# Replacements in a minibinder against a cupin type-2 domain-containing protein

The target was a cupin type-2 domain-containing protein from Rhodobacterales.

Target sequence: MPKFTPETARTEQNTDGPCGAYEALLFSDSGGLTQFGAFVEILPPGSCSSIRHWHATEDEMIYVLAGEVTVHEGAARYTLSPGEAATFPAGVAEGHYLENAGGAPVRYLVIGTRGMADVVTYPDHDRIVRLTRDPETQDIVSREITTFDGTPAGSPYDPE

Starting binder: RRLRFAIEDSGDEEILEVTVEYVKFKGKKYAIIVPFNPDDPLVIFLIVLVVNGKEKLSEEEAVEAVERYFAEKGISLRLLSA

This is the structural model for those sequences.
């Protein structure tokens, strides 16, 4: 039976890192979905979803379930309330990330397509990530990270 | 609109679409050029160029960059009309 609840879904938590604390309810992974990812993310006040980035080939969207989230998209900054959404089409280089700038937790559904290859650009961190995935499992099978000048480099989330 | 190319050695059925986007970092401006085959998800490439003294590459400059990249790999491209 492919029913999942917050108590039965796989979860991911982090209390330490450059984006702050978060919790994720990994519904698509729990159900063995491979053609897209869908998970609920919960950000306490002060946390961000990620550092600023965009995808060459993957579409993303979010839909707010509870609380309020600030969307940073290029030079734009706007808020979403429950029932509102933001979309981030593949290949659009506005660069985006989410921030909980309020005083209460925010909860939103994240949906992203999962292609077998993508290029992810981190415009503020001098990083480009080229990745491929196994077509059957969607596990990342190669990951190459460079600076914009082409020098091999570490994760965009590491300070150096 | 994205640029599109046919790969000449594979017949006319293999198509590359190209995204071109820009980032400014520490006083340099870069064009991030990603050719990919929308019908073969494992076919993706990356070309990064410094853009001097202007906001973006002209269409002609972007086409030349893509053609040069693939010519260095022994691959001829044909630009498809918009």
């Amino acid at each position: 039976m492919p029913k999942f609840t917050p108590e039965t879904a796989r979860t991911e938590q982090n209390t330490d890192g450059p984006c702050g604390a978060y919790e994720a309810l990994l519904f698509s992974d729990s159900g063995g979905l491979t053609q897209f990812g869908a998970f609920v993310e919960i950000l306490p006040p002060g946390s961000c979803s990620s550092i600023r980035h965009w995808h060459a080939t993957e579409d993303e969207m979010i839909y707010v379930l509870a609380g309020e989230v600030t969307v940073h998209e290029g030079a734009a900054r706007y808020t979403l309330s429950p029932g509102e959404a933001a979309t981030f089409p593949a290949g659009v280089a506005e660069g985006h990330y989410l921030e909980n700038a309020g005083g209460a937790p925010v909860r939103y559904l994240v949906i992203g397509t999962r292609g077998m290859a993508d290029v992810v650009t981190y415009p503020d961190h001098d990083r480009i990530v080229r990745l491929t995935r196994d077509p059957e499992t969607q596990d990342i099978v190669s990951r190459e990270i460079t600076t914009f000048d082409g020098t091999p480099a570490g994760s965009p989330y590491d300070p150096e | 609109r994205r640029l599109r190319f046919a790969i000449e050695d594979s017949g006319d059925e293999e198509i590359l679409e190209v995204t071109v986007e820009y980032v400014k970092f520490k006083g340099k401006k870069y064009a991030i050029i990603v050719p990919f085959n929308p019908d073969d998800p494992l076919v993706i490439f990356l070309i990064v160029l410094v853009v001097n003294g202007k906001e973006k590459l002209s269409e002609e400059e972007a086409v030349e960059a893509v053609e040069r990249y693939f010519a260095e790999k022994g691959i001829s491209l044909r630009l498809l009309s918009a």

None of these binders was made or assayed; all structures and effects on binding were computed.

## Trial 1: K24L

Binder Lys24, on strand 2, only grazed target Pro123. With leucine there, predicted binding was weaker, and the starting design remained the reference, the best design so far. The variant could not be placed reliably on the target, which so marginal a contact did not explain.

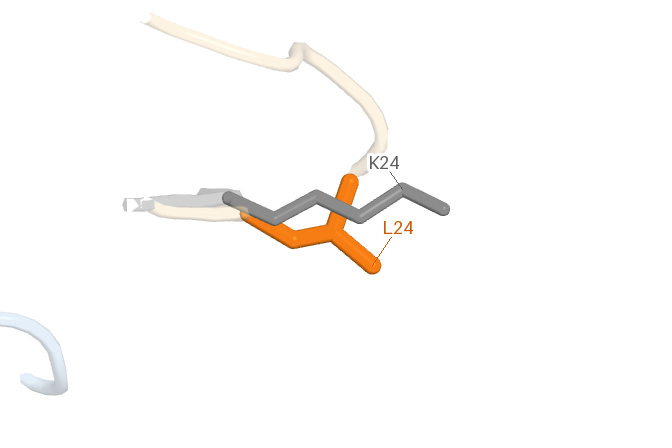
K24L, with the old side chain gray and the new one orange; target residues, otherwise blue, are too distant to appear. Only one of the repeated predictions is pictured each time, with dashes for its possible hydrogen bonds; the discussion ignores those that don't recur across predictions.

## Trial 2: K24T

Threonine replaced the same lysine at the edge of target Pro123. The replacement was expected to hurt and was dropped. Again no dependable binding arrangement emerged, for reasons the contacts left unclear.

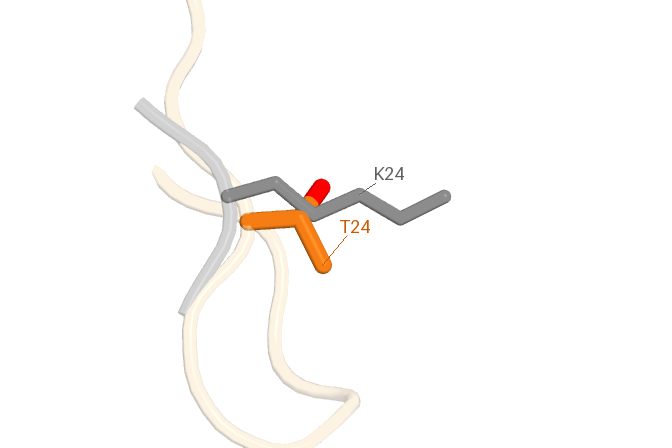
K24T, with no target residue near enough to draw.

## Trial 3: Y30F

Binder Tyr30, on strand 3, lay against target Phe148 and Asp149 and hydrogen-bonded to the latter. The modelled interface deteriorated with phenylalanine, so tyrosine stayed. The binder's placement became uncertain. Phenylalanine lacks only the hydroxyl, suggesting that the bond to Asp149 helped anchor the binder.

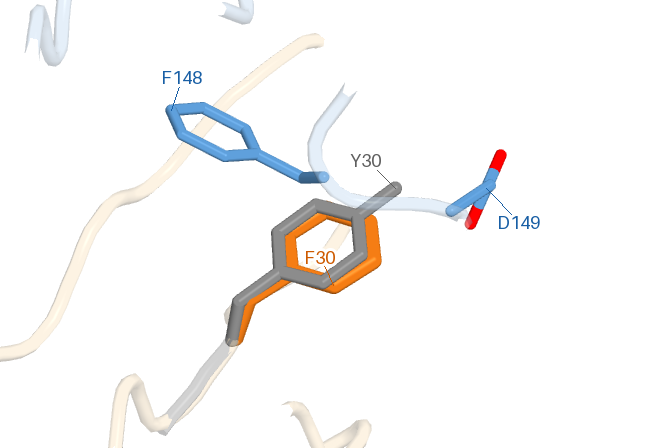
Y30F laid onto the earlier design's pose, beside target Phe148 and Asp149.

## Trial 4: E21N

Binder Glu21, on strand 2, rested on target Trp54, Gly91 and Ala93. Predicted binding was stronger with asparagine, and this variant became the reference. Asn21 still touched Trp54 and Ala93 and formed a hydrogen bond to the Gly91 backbone. A short, neutral amide probably suited this uncharged patch better than a carboxylate, which is costly to shield from water.

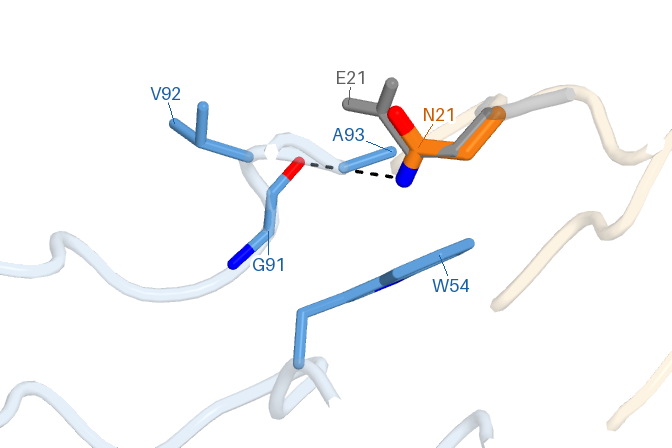
E21N with target Trp54, Gly91, Val92 and Ala93.

## Trial 5: P41W

Pro41, in a binder loop, touched target Met116 and shared a backbone hydrogen bond with Ala117. Tryptophan left predicted binding about the same and was not kept. Trp41 found no lasting partner, and binder Val23 and Leu42 lost target Trp54 and Met116, respectively. New contacts, from binder Phe36 to target Ala90 and binder Pro38 to target Thr57, may have compensated.

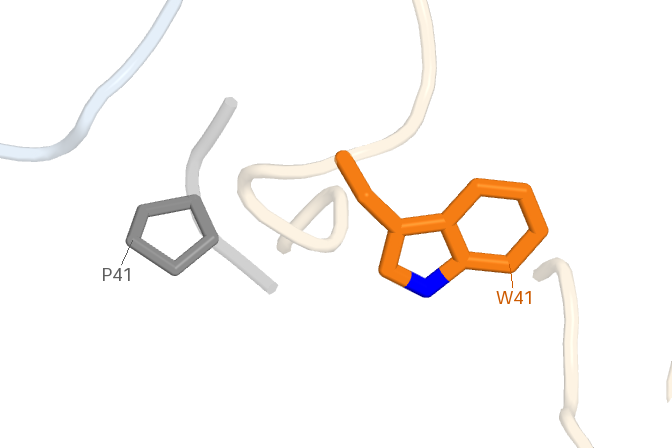
P41W, with the old binder laid onto the new pose and no target residue in range.

## Trial 6: Y30N

Asparagine replaced binder Tyr30, the partner of target Phe148 and Asp149. Predicted binding was far weaker, and the reference stood. No reliable complex was obtained. Although asparagine can donate hydrogen bonds, it probably lacked both the reach for Asp149 and the surface to cover Phe148.

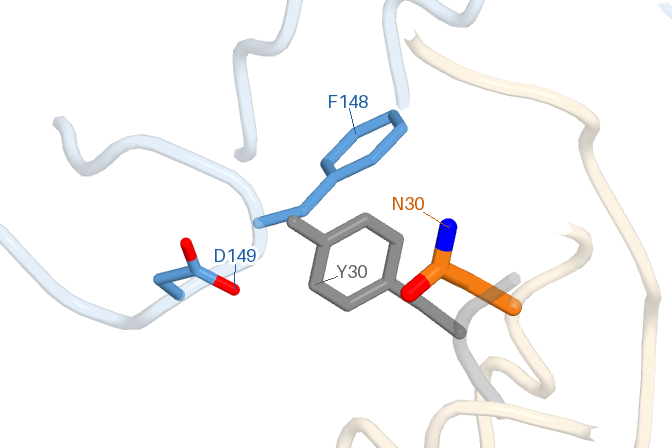
Y30N with target Phe148 and Asp149.

## Trial 7: I44V

Binder loop residue Ile44 contacted target Ala117, Asp118 and Val119, and its backbone hydrogen-bonded to Arg130. Valine was expected to hurt and was set aside. Val44 kept Ala117 and Asp118 and reached target Thr57, but lost Val119 and Arg130. Contacts shifted elsewhere too, and binder Asn21 lost its bond to target Gly91. Isoleucine's extra carbon may have helped hold the binder's alignment.

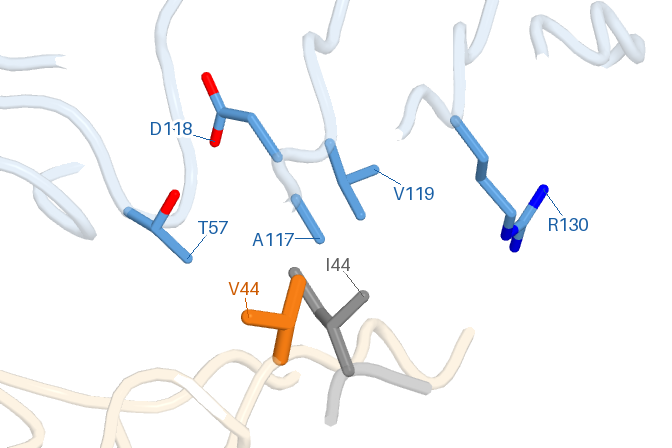
I44V with target Thr57, Ala117, Asp118, Val119 and Arg130.

## Trial 8: V34M

Binder Val34, on strand 3, sat against target Ala56 and Val119. With methionine the modelled interface deteriorated, so valine was retained. Met34 exchanged Val119 for target Trp54, hydrogen bonds to target Gly91 and Ala117 disappeared, and binder Ile32 left target Ile128. The longer side chain probably displaced its neighbours.

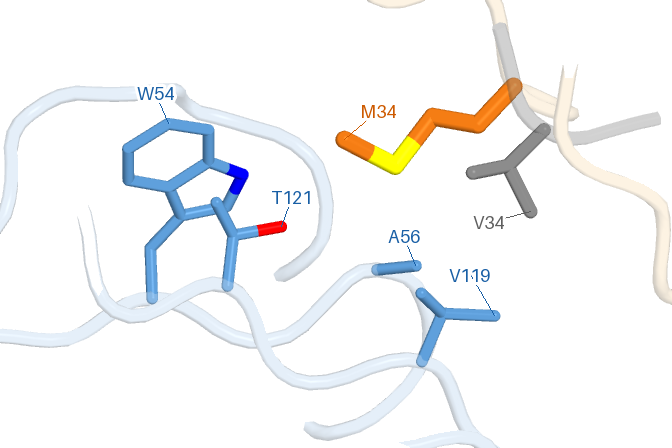
V34M with target Trp54, Ala56, Val119 and Thr121.

## Trial 9: I32V+P41I

Binder Ile32, on strand 3, touched target Ile128, while Pro41 met target Met116 and the Ala117 backbone. Together the replacements made predicted binding much weaker, and neither was carried forward. The binder had no well-defined position on the target. Reduced packing or a looser loop could have been responsible, but the two effects were not separated.

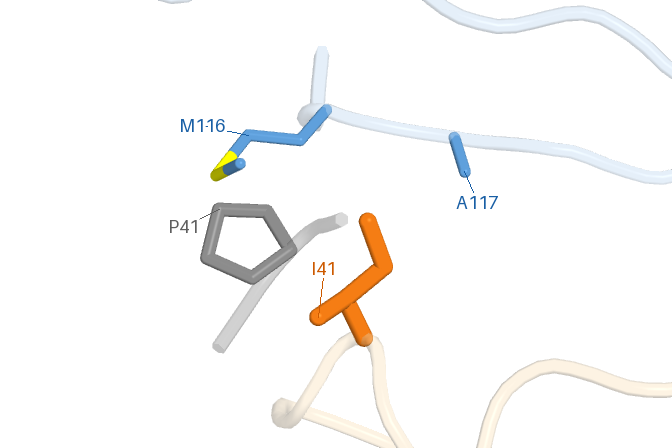
P41I with target Met116 and Ala117.

## Trial 10: I32P

Proline replaced binder Ile32, opposite target Ile128. The modelled interface deteriorated sharply, leaving the reference unchanged. No trustworthy placement was found. Proline lacks a backbone NH and fits poorly within sheets, so it probably distorted strand 3 as well as removing hydrophobic bulk.

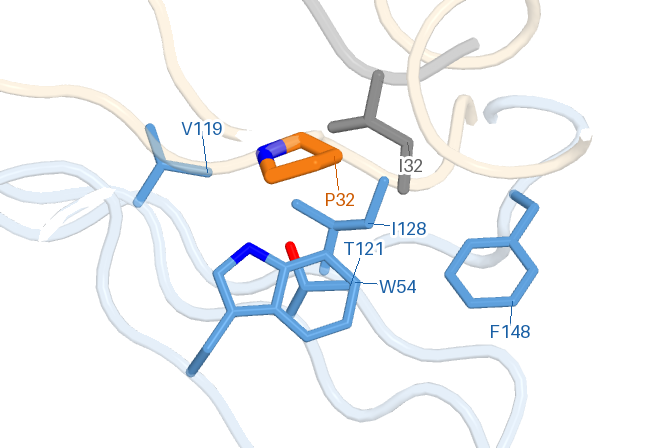
I32P laid onto the earlier design's pose, with target Trp54, Val119, Thr121, Ile128 and Phe148.

## Trial 11: A65L

Ala65, on binder helix 1, had no persistent contact with the target. Leucine was expected to help and joined Asn21 in the reference. Leu65 also stayed off the target, and the backbone bond from binder Ile44 to target Arg130 was lost, so the contacts did not explain the gain. Better packing within the binder was one possibility.

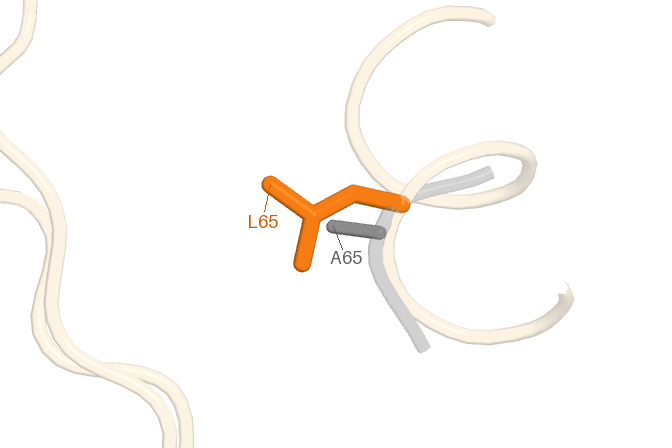
A65L, with no target residue close enough to show.

## Trial 12: V23W

Binder Val23, on strand 2, nestled among target Trp54, Pro123 and Phe148. Predicted binding was far weaker with tryptophan, which was discarded. Trp23 kept those partners and added target Thr121, so lost contacts were not the explanation. The large ring may have crowded a site that valine already filled.

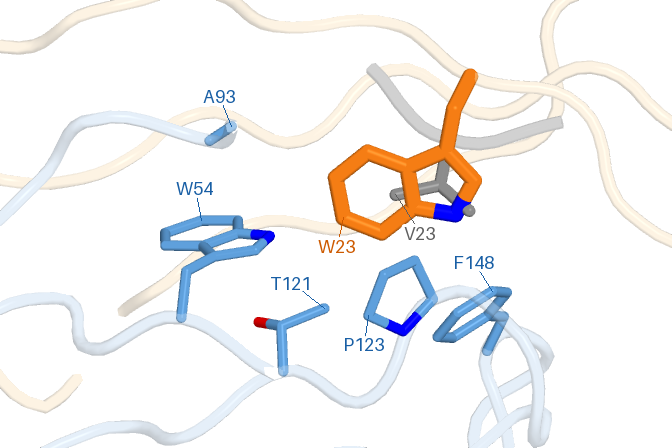
V23W with target Trp54, Ala93, Thr121, Pro123 and Phe148.

## Trial 13: L46V

Binder Leu46, on strand 4, leaned on target Ile128 and Arg130. The modelled interface improved with valine, giving a new reference. Val46 touched target Val119 and Ile128, binder Leu42 reached target Thr132, and binder Ile44 regained its backbone bond to Arg130. A compact, strand-favoring residue probably let this edge settle closer.

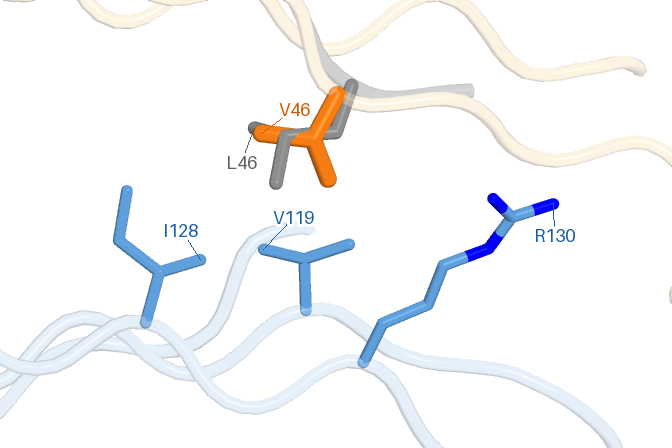
L46V with target Val119, Ile128 and Arg130.

## Trial 14: T19V

Binder Thr19, on strand 2, just brushed target Gly91. Predicted binding was essentially unchanged with valine, and threonine stayed. Val19 pressed against Gly91 and several contacts formed elsewhere, but binder Val23 lost target Trp54. The gains and the loss may have cancelled.

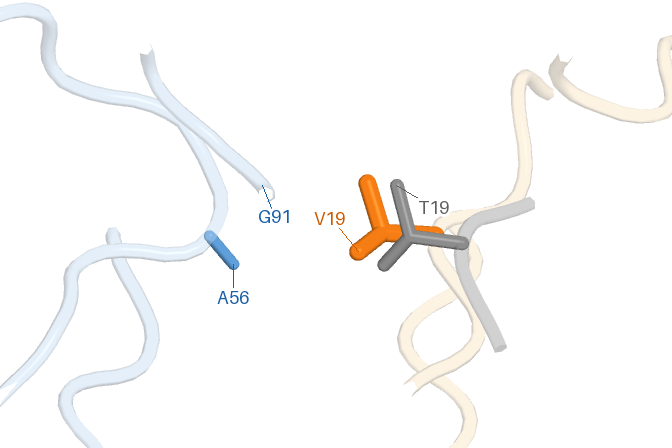
T19V with target Ala56 and Gly91.

## Trial 15: F36W+L42S

Binder Phe36, on strand 3, contacted target Thr57, and binder loop residue Leu42 contacted target Thr132. The pair gave stronger predicted binding, and both entered the reference. Trp36 stayed on Thr57, Ser42 had no stable partner, and binder Ile44 and Val46 gained packing against target Arg130. A broader ring or a small polar loop residue might have helped; neither was tried alone.

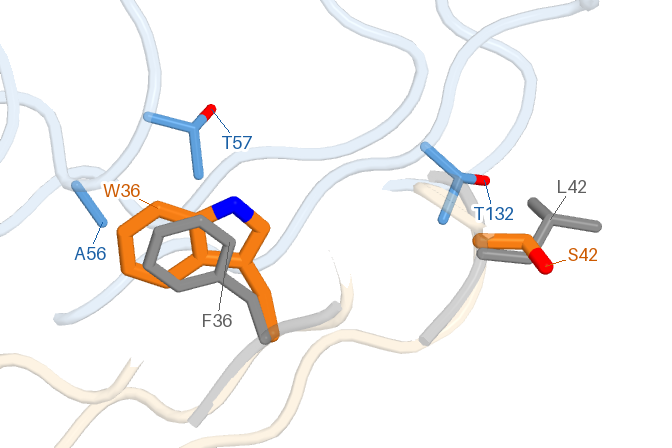
F36W+L42S with target Ala56, Thr57 and Thr132.

## Trial 16: Y30W

Binder Tyr30 still covered target Phe148 and hydrogen-bonded to Asp149. Tryptophan was expected to hurt and was not adopted. Trp30 touched both residues without making the hydrogen bond, and binder Lys28 lost its salt bridge to Asp149. Taken with Y30F and Y30N, this suggested that the site needed both a ring and a well-placed hydroxyl.

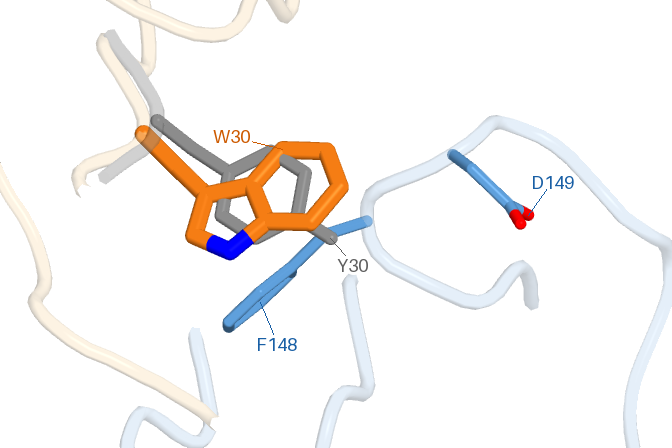
Y30W with target Phe148 and Asp149.

## Trial 17: L79F

Binder Leu79, on strand 5, made no sustained target contact. The modelled interface was about as good with phenylalanine, and the reference held. Phe79 likewise did not engage the target, which probably explained the tolerance. Binder Pro41 regained its backbone bond to target Ala117 and binder Ser42 met target Met116, without evident benefit.

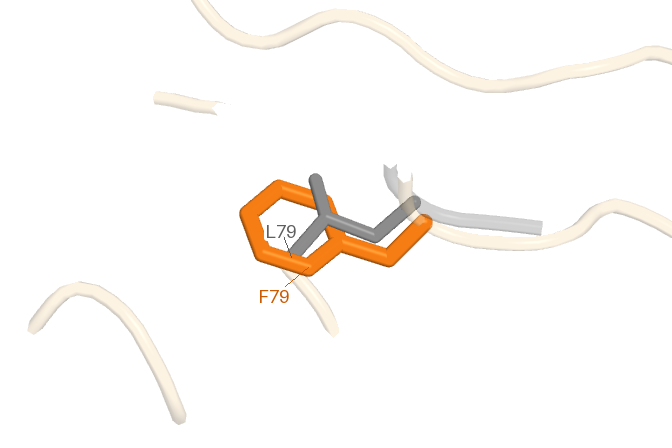
L79F, with no target residue within drawing distance.

## Trial 18: K24I

Isoleucine replaced binder Lys24, which lightly touched target Pro123. Predicted binding hardly changed, so lysine remained. Ile24 made no consistent target contact. Lysine therefore seemed dispensable in this reference, although leucine and threonine had fared worse in the starting design. Either the side chain or the intervening replacements could have made the difference.

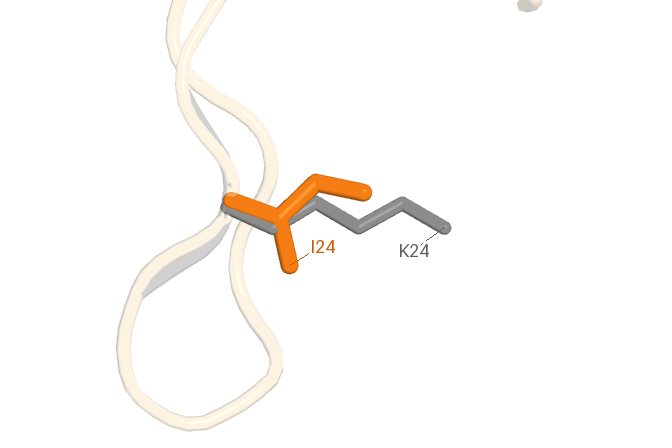
K24I, with no target residue nearby to draw.

## The final design

The best design came from trial 15 and carried E21N+F36W+L42S+L46V+A65L. Its interface was modelled with confidence, and its predicted binding was far stronger than the starting binder's.

Final binder: RRLRFAIEDSGDEEILEVTVNYVKFKGKKYAIIVPWNPDDPSVIFVIVLVVNGKEKLSEEEAVELVERYFAEKGISLRLLSA

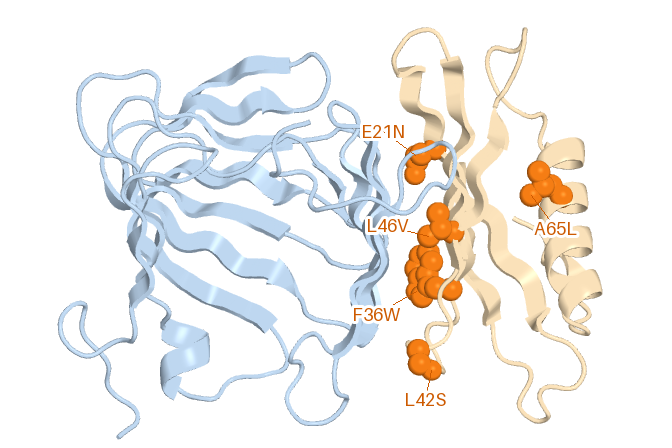
The whole final complex, with the target pale blue, the binder pale orange and side chains that differ from the start as orange spheres.

## What this target wants from a binder

The predictions favored compact hydrophobic side chains across the binder's sheet and adjoining loop. Binder Val23 met target Trp54, Pro123 and Phe148, while binder Ile32, Val34, Ile44 and Val46 covered the surface around target Val119 and Ile128. Aromatic residues completed the face: binder Phe25, never varied, lay on target Asp124 to Asp126 and Phe148, and binder Trp36, favored together with Ser42, lay on target Thr57.

The favored polar contacts were specific. Binder Tyr30 and Lys28 engaged target Asp149, binder Asn21 and Arg2 bonded to the target backbone at Gly91 and Ala90, respectively, and the binder's Ile44 backbone bonded to target Arg130. Away from the interface, leucine was preferred over alanine at binder position 65.

In the binder, the predictions argued against replacing Tyr30, adding bulk at 23 or 34, shortening Ile44 or putting proline at 32. Extra contacts alone did not ensure a better design; side-chain fit and well-placed hydrogen bonds appeared to matter more.